Binder mutations at the surface of an Lrp/AsnC family regulator

The target is an Lrp/AsnC family transcriptional regulator from Actinomycetes, possibly a single domain of it.

Target sequence: MTRQSDSETPDSDPRHPAALDELDLRILAVLRDHGRISVPQLADAVHVSRATAYVRLRRLHELDVVRGFAAVVNPMRAGTPVGALVLVKSAQPGHRRWTRWKEQLEAIDAVEYAAMVAGDTDVLVLLRVKDHEELRRVLLEQIQDIDFVGSTQTLMILDELVNRPYVVPS

Starting minibinder sequence: SKVRIEVDFEPDQDTSDIWDRYMAAAEKFEEENPGDEDSTFDFTIRMPDGKIHILSLRIVSSN

This is the structural model for those sequences.
Amino acid sequence: MTRQSDSETPDSDPRHPAALDELDLRILAVLRDHGRISVPQLADAVHVSRATAYVRLRRLHELDVVRGFAAVVNPMRAGTPVGALVLVKSAQPGHRRWTRWKEQLEAIDAVEYAAMVAGDTDVLVLLRVKDHEELRRVLLEQIQDIDFVGSTQTLMILDELVNRPYVVPS
Amino acid sequence: SKVRIEVDFEPDQDTSDIWDRYMAAAEKFEEENPGDEDSTFDFTIRMPDGKIHILSLRIVSSN
């Protein structure tokens, strides 16, 4: 592992955009814990100049690594204490249009996370709702209305670990 | 073991009490099968268009 001073930019092949380097990863680690940190404070935390921190932060945005900033909340205290994992099987096997899954699920406010997965289930969905009546409505009136949904299995969350908003490689 | 309860809805039938029906069935199962830690309780909802929704609860030992 090579560490460089804040006066140097990484070499990269122009045909392959530069991968994240150790400074980029340190910036992501600081942002994970201090999302409202100022650029001068970030620069101090990762031991670079303000100019370097600004350039790196802008690059992380341009590379679609940093998409924005949001509060991290506790759903038990923010009005959505009921959580459920919904395992979705499609009505038609062999679907290759994963972007439709995203768009349709994004339209449902209660959907906090979704993933297309390997195995007997096609899509995993995390729901956050205020009570079981809202769970019923989301499941039977919104998810039900998605035309490629064939069946669902809903697993009520009994307990959970909400740890970090994202993981940073060592 | 798996306990299955199936509910069919007609096209104009109200689903507003389905959660209460699910909870009542789950409570009855737990009362009749105390300490059955490996049982699964499935409450199957069949919609008029043929779509199926399963609500699953794993029975956890009481303490």

All structures and effects on binding described here are computed estimates that have not been tested by experiment.

Problem: How does the starting binder, the first incumbent, respond to I45V, K51L and I52Q?

Solution: The variant is predicted to be very harmful and is dropped. Originally, binder Ile45 rests against target Leu140, Ile52 in the third strand pairs its backbone with target Gly150 and Thr152, and Lys51 hydrogen bonds to the backbone of target Gln144, Ile146 and Val149. The variant cannot be placed reliably. Leucine cannot make lysine's side-chain bonds, a plausible cause, though the mutations are not separated.

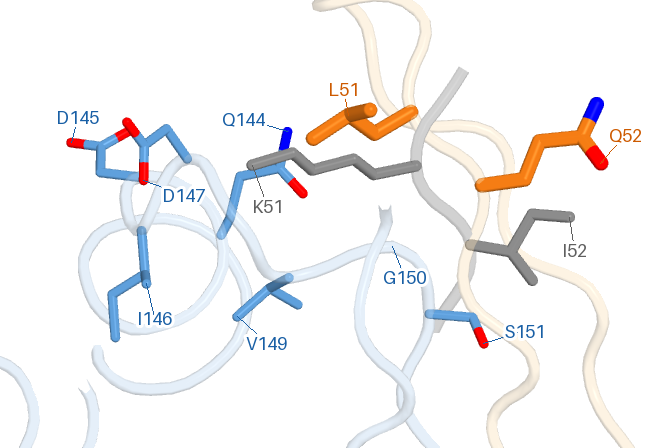
K51L and I52Q are overlaid on the earlier pose near target Gln144, Ile146, Val149 and Gly150, with old side chains gray, new ones orange and target residues blue. These views use one predicted model apiece and draw its polar contacts as dashes; the text follows the consensus of the predictions, so the two can differ.

Problem: What follows from combining T15N, M47K and I52T?

Solution: This set is predicted to be harmful, so the starting design stays. In that design, Thr15 on the binder's first helix bonds to target Arg136 and touches Leu140, while binder Met47 leans on target Gln144. The variant's position is uncertain. Each replacement is more polar than the original, which may weaken packing here or around binder position 52.

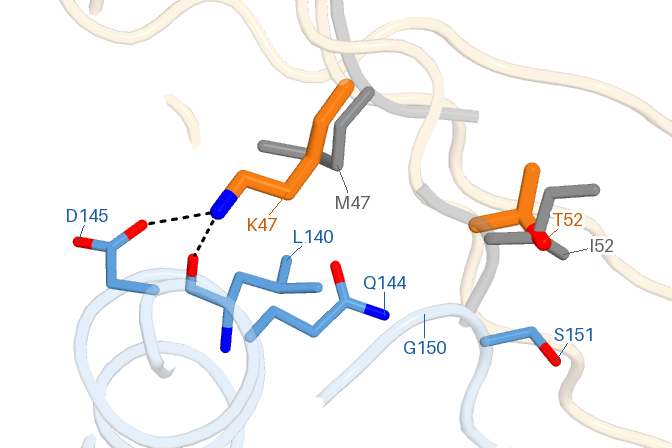
I52T and M47K appear with target Leu140, Gln144, Gly150 and Ser151.

Problem: What does K51R do alone?

Solution: It is predicted to be helpful, and the variant becomes the incumbent. Binder Arg51 keeps the bonds to the backbone of target Gln144, Ile146 and Val149, while trading packing against Val149 for Gly150. Like lysine, arginine is a long, positive donor suited to backbone carbonyl oxygens.

The binder's helix also adjusts. Its Thr15 gains a bond to target Glu141, and its Ser16 meets target Arg136. Binder Trp19 shifts its bond from the side chain of target His132 to the backbone and loses touch with target Met156. The gain may partly reflect this reseating.

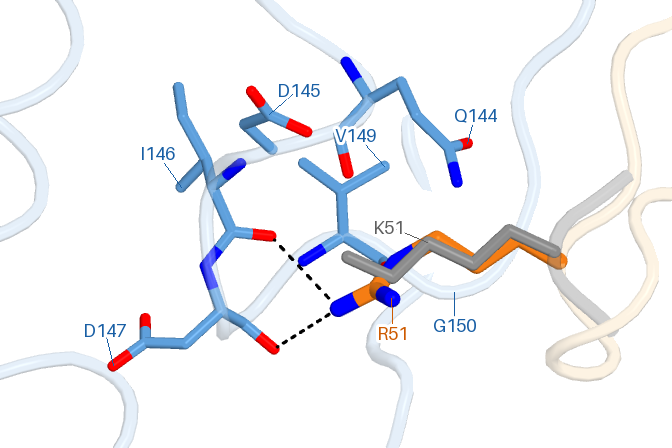
K51R is shown beside target Gln144, Ile146, Val149 and Gly150.

Problem: How does R51F compare with the incumbent?

Solution: The mutation is predicted to be severely harmful, and arginine stays. No dependable bound arrangement emerges. Phenylalanine has neither the charge nor the donors with which binder Arg51 engages the target backbone, so this site probably needs polar bonding more than hydrophobic bulk.

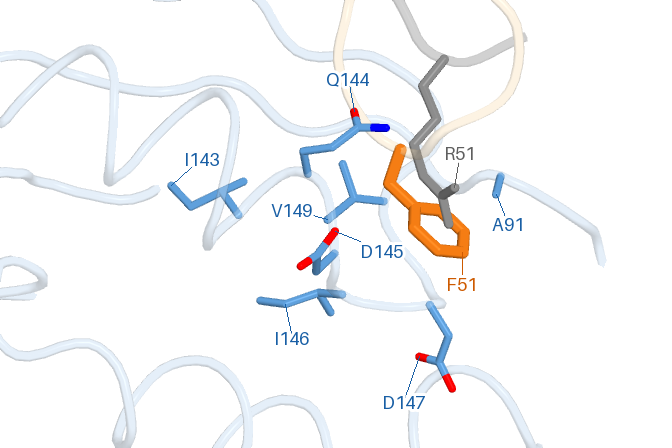
R51F is superimposed on the earlier pose near target Gln144, Ile146 and Val149.

Problem: What is the effect of S16L, D49Q and R51K together?

Solution: The trio is predicted to be very harmful and is discarded. In the incumbent, binder Ser16 touches target Arg136, and Asp49, in a binder loop, bonds to target Gln144. The variant has no trustworthy placement. Because lysine already served at binder position 51, suspicion falls more on the bulkier Leu16 or the longer, neutral Gln49.

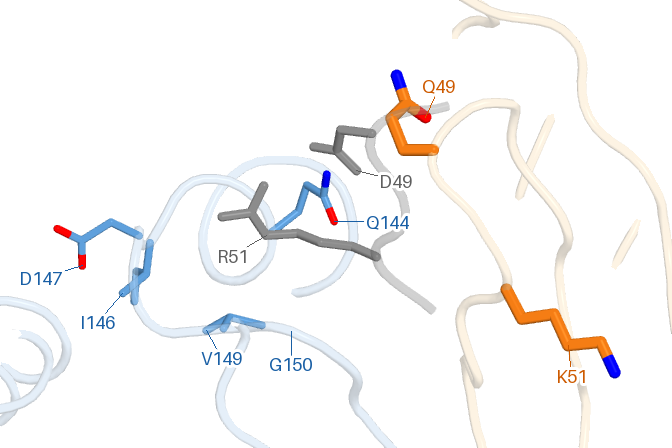
R51K and D49Q are laid over the earlier pose beside target Gln144, Ile146 and Val149.

Problem: What happens with S56N?

Solution: This small change is predicted to be highly harmful, so serine remains. Binder Ser56, in the third strand, bonds to target Gln153 and pairs its backbone with target Thr154 and Met156. With asparagine, the model cannot settle on a complex. The longer amide may miss the geometry that the hydroxyl offers, and asparagine is generally a poor strand former.

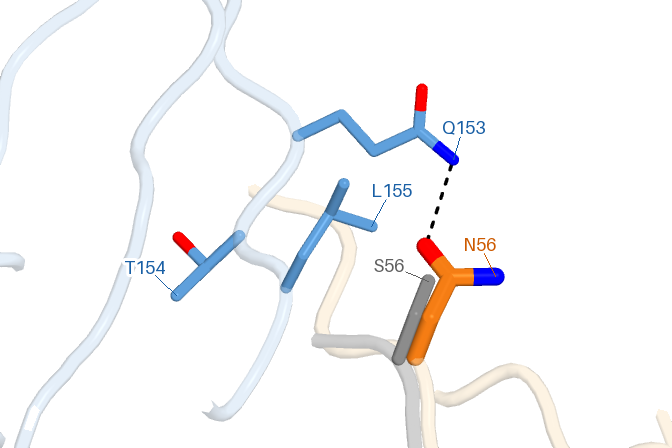
S56N appears with target Gln153, Thr154 and Leu155.

Problem: How does a variant with I18V, R51K and L55F fare?

Solution: It is predicted to be helpful, and all three mutations enter the incumbent. Binder Val18 only grazes target Leu140, as isoleucine did. Binder Lys51 preserves the backbone bonds and lies against target Gln144, Val149 and Gly150. Binder Phe55, like the leucine before it, contacts target Leu139 and Thr154, while binder Ser56 loses its pairing with target Met156.

The larger ring may fill its nonpolar site better, but no mutation can be credited alone. In particular, this does not show that lysine beats arginine.

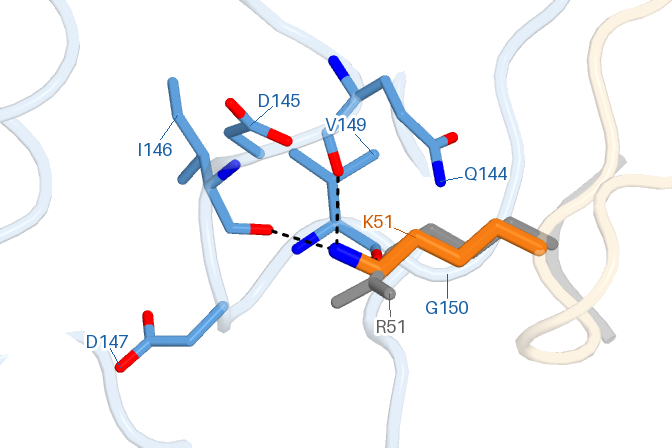
R51K is drawn with target Gln144, Ile146, Val149 and Gly150.

Problem: What comes of S16E, W19Y and I54Q?

Solution: Together they are predicted to be very harmful, and none is kept. The incumbent's Trp19 lies against target His132, Leu135, Arg136 and Leu140, and its Ile54 touches target Gln153 while pairing with Thr152 and Thr154. No convincing pose is found for the variant. Binder Glu16 might attract target Arg136, but any such benefit could be outweighed by the smaller ring or the more polar strand.

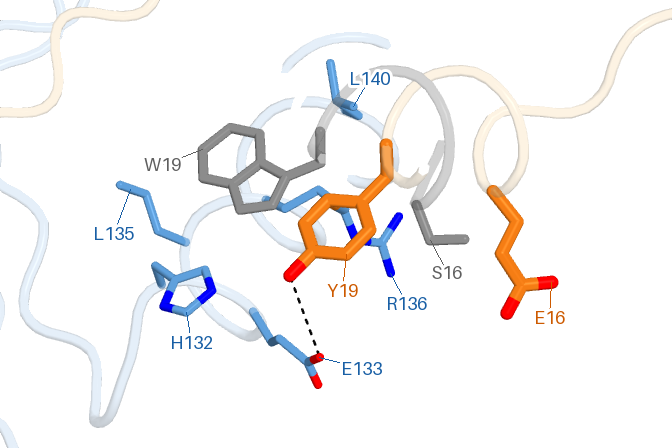
W19Y and S16E are shown near target His132, Leu135, Arg136 and Leu140.

Problem: What does I52R change?

Solution: The substitution is predicted to be harmful, leaving isoleucine in place. Binder Ile52 forms backbone bonds with target Gly150 and Thr152, whereas Arg52 retains only the Thr152 pairing. A side chain can matter even when the contacts run through the backbone: isoleucine, both hydrophobic and branched near the main chain, probably steadies the strand.

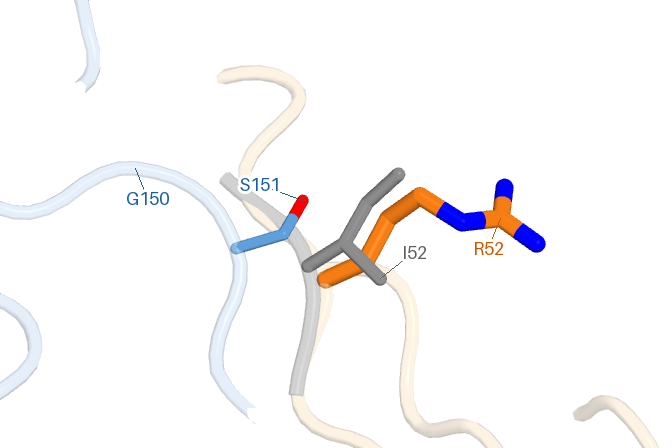
I52R appears beside target Gly150 and Ser151.

Problem: What is the outcome of T15D?

Solution: Aspartate is predicted to be strongly harmful and is rejected. Binder Thr15 bonds to both target Arg136 and Glu141 and touches Leu140, but the variant's binding mode is unresolved. A carboxylate could pair with the arginine, yet it would probably repel the glutamate and suit the leucine poorly.

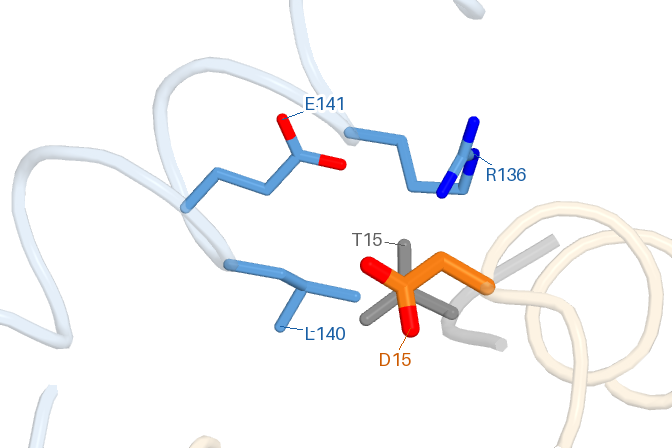
T15D is shown with target Arg136, Leu140 and Glu141.

Problem: And what about T15W?

Solution: Tryptophan, too, is predicted to be very harmful, so threonine stays. Again the binder finds no reliable position. A large ring might cover target Leu140, but it removes the hydroxyl that serves target Arg136 and Glu141 and may crowd the site.

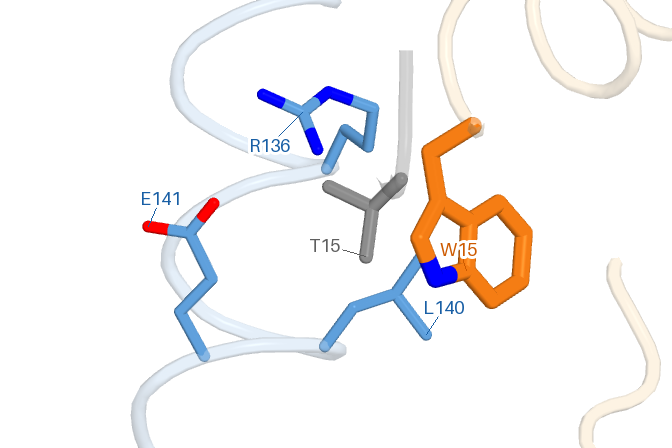
T15W is drawn among target Arg136, Leu140 and Glu141.

Problem: How does W19Y behave by itself?

Solution: Even alone it is predicted to be severely harmful, and it is not adopted. Binder Trp19 spans the target helix from His132 to Leu140, whereas the tyrosine variant cannot be docked with confidence. A smaller ring with a polar tip probably covers this surface less well. This mutation could by itself account for the result of the earlier trio containing it.

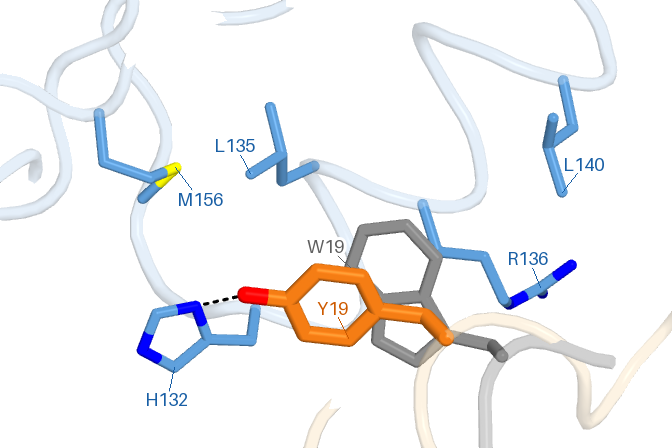
W19Y appears with target His132, Leu135, Arg136, Leu140 and Met156.

Problem: What results from I54Q, F55Y and S56L?

Solution: The combination is predicted to be very harmful, and the incumbent stands. These consecutive binder residues normally run along target Thr152 to Thr154, but the variant's pose is undetermined. Binder Tyr55 would bring a hydroxyl near target Leu139, Leu56 cannot make serine's bond to target Gln153, and Gln54 gives up a strand-favoring side chain. Any of these could contribute.

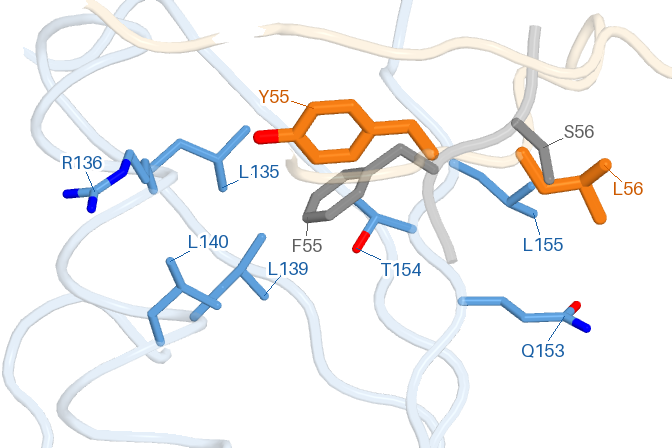
F55Y and S56L are shown near target Leu139, Gln153 and Thr154.

Problem: How do T15S, I45V and I52N perform together?

Solution: They are predicted to be highly harmful and are set aside. The model gives no firm placement. Binder Ser15 keeps a hydroxyl but lacks threonine's methyl, and Val45 is shorter than isoleucine, so both may thin the packing around target Leu140. Binder Asn52 may also loosen the strand. Their separate effects are unknown.

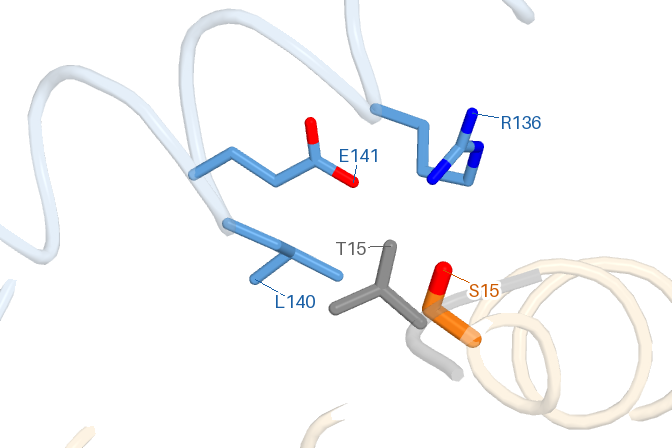
T15S is overlaid on the earlier pose with target Arg136, Leu140 and Glu141.

Problem: What do E30L, P34A and D49N do?

Solution: This variant is predicted to be harmful and is not retained. Binder Asn49 bonds to target Gln144 just as aspartate does. Binder positions 30, in the helix, and 34, in a loop, make no lasting target contact before or after. The contacts therefore do not explain the decline.

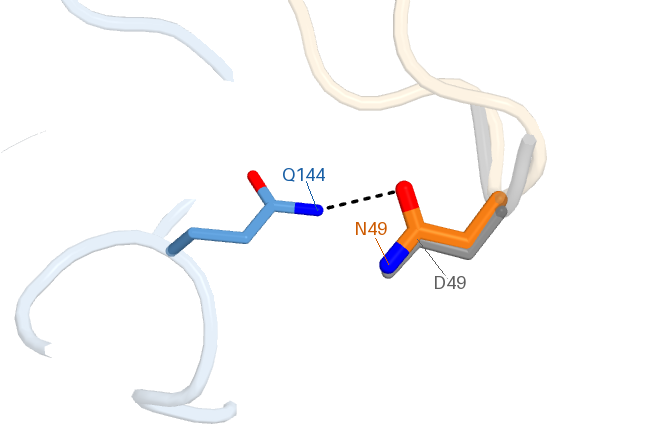
D49N is shown next to target Gln144.

Problem: What is the consequence of M47N, H53A and F55T?

Solution: The set is predicted to be very harmful, so it is discarded. The incumbent's His53 bonds to target Gln144 and Thr152 and rests against Leu140, while its Met47 and Phe55 cover target Gln144 and Leu139, respectively. The variant lacks a credible pose. All three side chains shrink and histidine's bonding groups vanish, which probably hollows out the interface, though the blame cannot be divided.

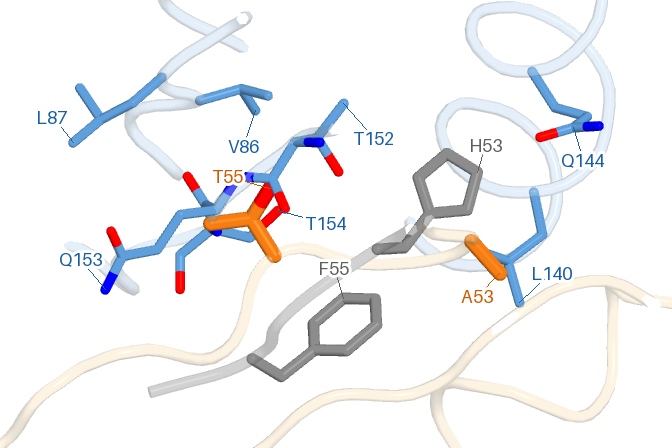
H53A and F55T are superimposed on the earlier pose near target Leu140, Gln144, Thr152 and Thr154.

Problem: How does the incumbent respond to S16K, D49N and I54E?

Solution: These mutations are predicted to be strongly harmful and are dropped. Whether the binder's contacts with target Arg136, Gln144 and Gln153 survive is unclear, because its placement is uncertain. Binder Glu54 puts a charge where isoleucine packed along the paired strand, and D49N has already appeared in an unfavorable variant. Neither is isolated as the cause.

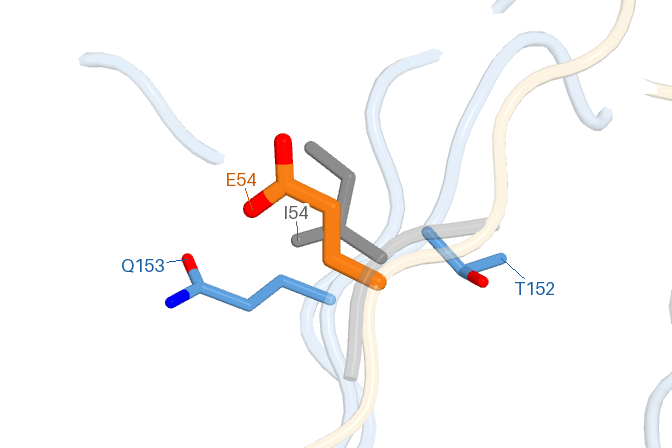
I54E appears with target Thr152 and Gln153.

Problem: What happens with T15V, M23H and M47L?

Solution: The variant is predicted to be very harmful, and the incumbent is unchanged. No well-defined complex results. Valine resembles binder Thr15 in shape but cannot make its bonds to target Arg136 and Glu141. Binder Met23 and Met47 lie against target His132 and Gln144, respectively, and their less flexible replacements may also fit poorly.

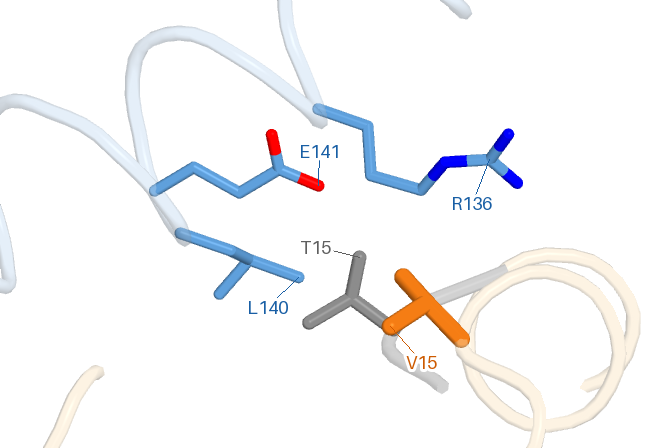
T15V is shown beside target Arg136, Leu140 and Glu141.

Problem: What is the effect of F9K, S16K and V60L?

Solution: The combination is predicted to be helpful and becomes the incumbent. Binder Lys16 touches target Arg136, as serine did. Binder loop positions 9 and 60 have no persistent target contact in either design, and binder Ile45 loses its contact with target Leu140. These contacts leave the gain unexplained. Lys16 is evidently tolerated here, which suggests that its earlier companions, D49N and I54E, were the trouble.

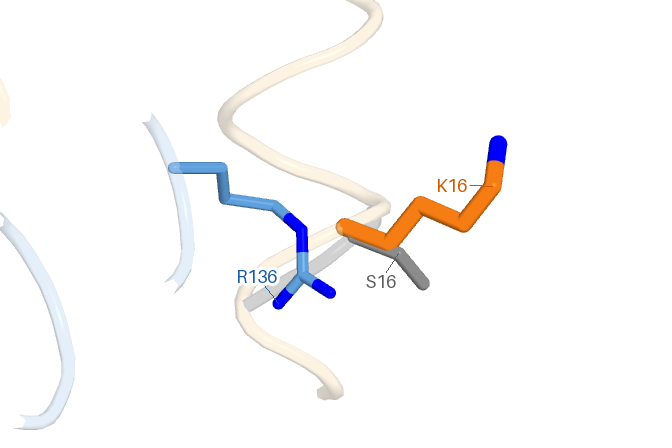
S16K is drawn with target Arg136.

This last incumbent is the best design overall, with a confidently modeled interface and a large predicted improvement over the start. It carries F9K, S16K, I18V, L55F and V60L, with position 51 back at lysine.

Final sequence: SKVRIEVDKEPDQDTKDVWDRYMAAAEKFEEENPGDEDSTFDFTIRMPDGKIHIFSLRILSSN

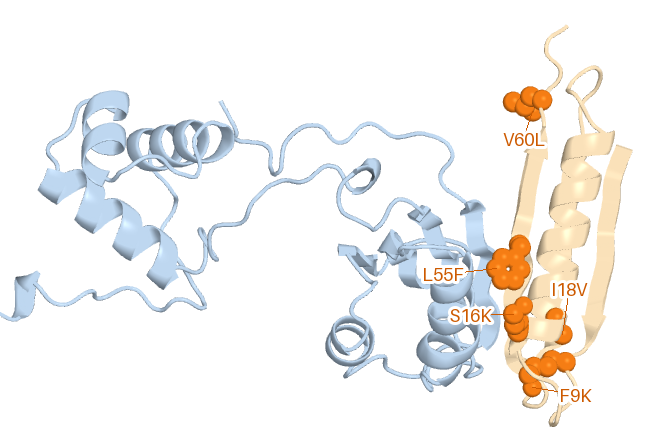
The whole final complex shows the target in pale blue, the binder in pale orange and side chains that differ from the start as orange spheres.

The predictions favor a binder that pairs a strand with target Gly150 to Thr154 and lays a helix against target His132 to Glu141. On the binder strand, they favor a long, positive donor at position 51, lysine or arginine, to engage the backbone of target Gln144, Ile146 and Val149. They also favor strand-forming isoleucine at 52 and a small hydroxyl at 56 for target Gln153. The best design has isoleucine at 54, histidine at 53 bonding to target Gln144 and Thr152, and phenylalanine at 55 against target Leu139, with its Met47 and Asp49 also meeting target Gln144. These latter preferences rest on combined mutations and are less certain.

On the binder helix, the predictions favor threonine at 15, whose hydroxyl and methyl suit target Arg136, Glu141 and Leu140, and tryptophan's broad ring at 19, with Met23 alongside at target His132. The clearest changes to avoid, each predicted to be harmful alone, are aspartate or tryptophan at 15, tyrosine at 19, phenylalanine at 51, arginine at 52 and asparagine at 56.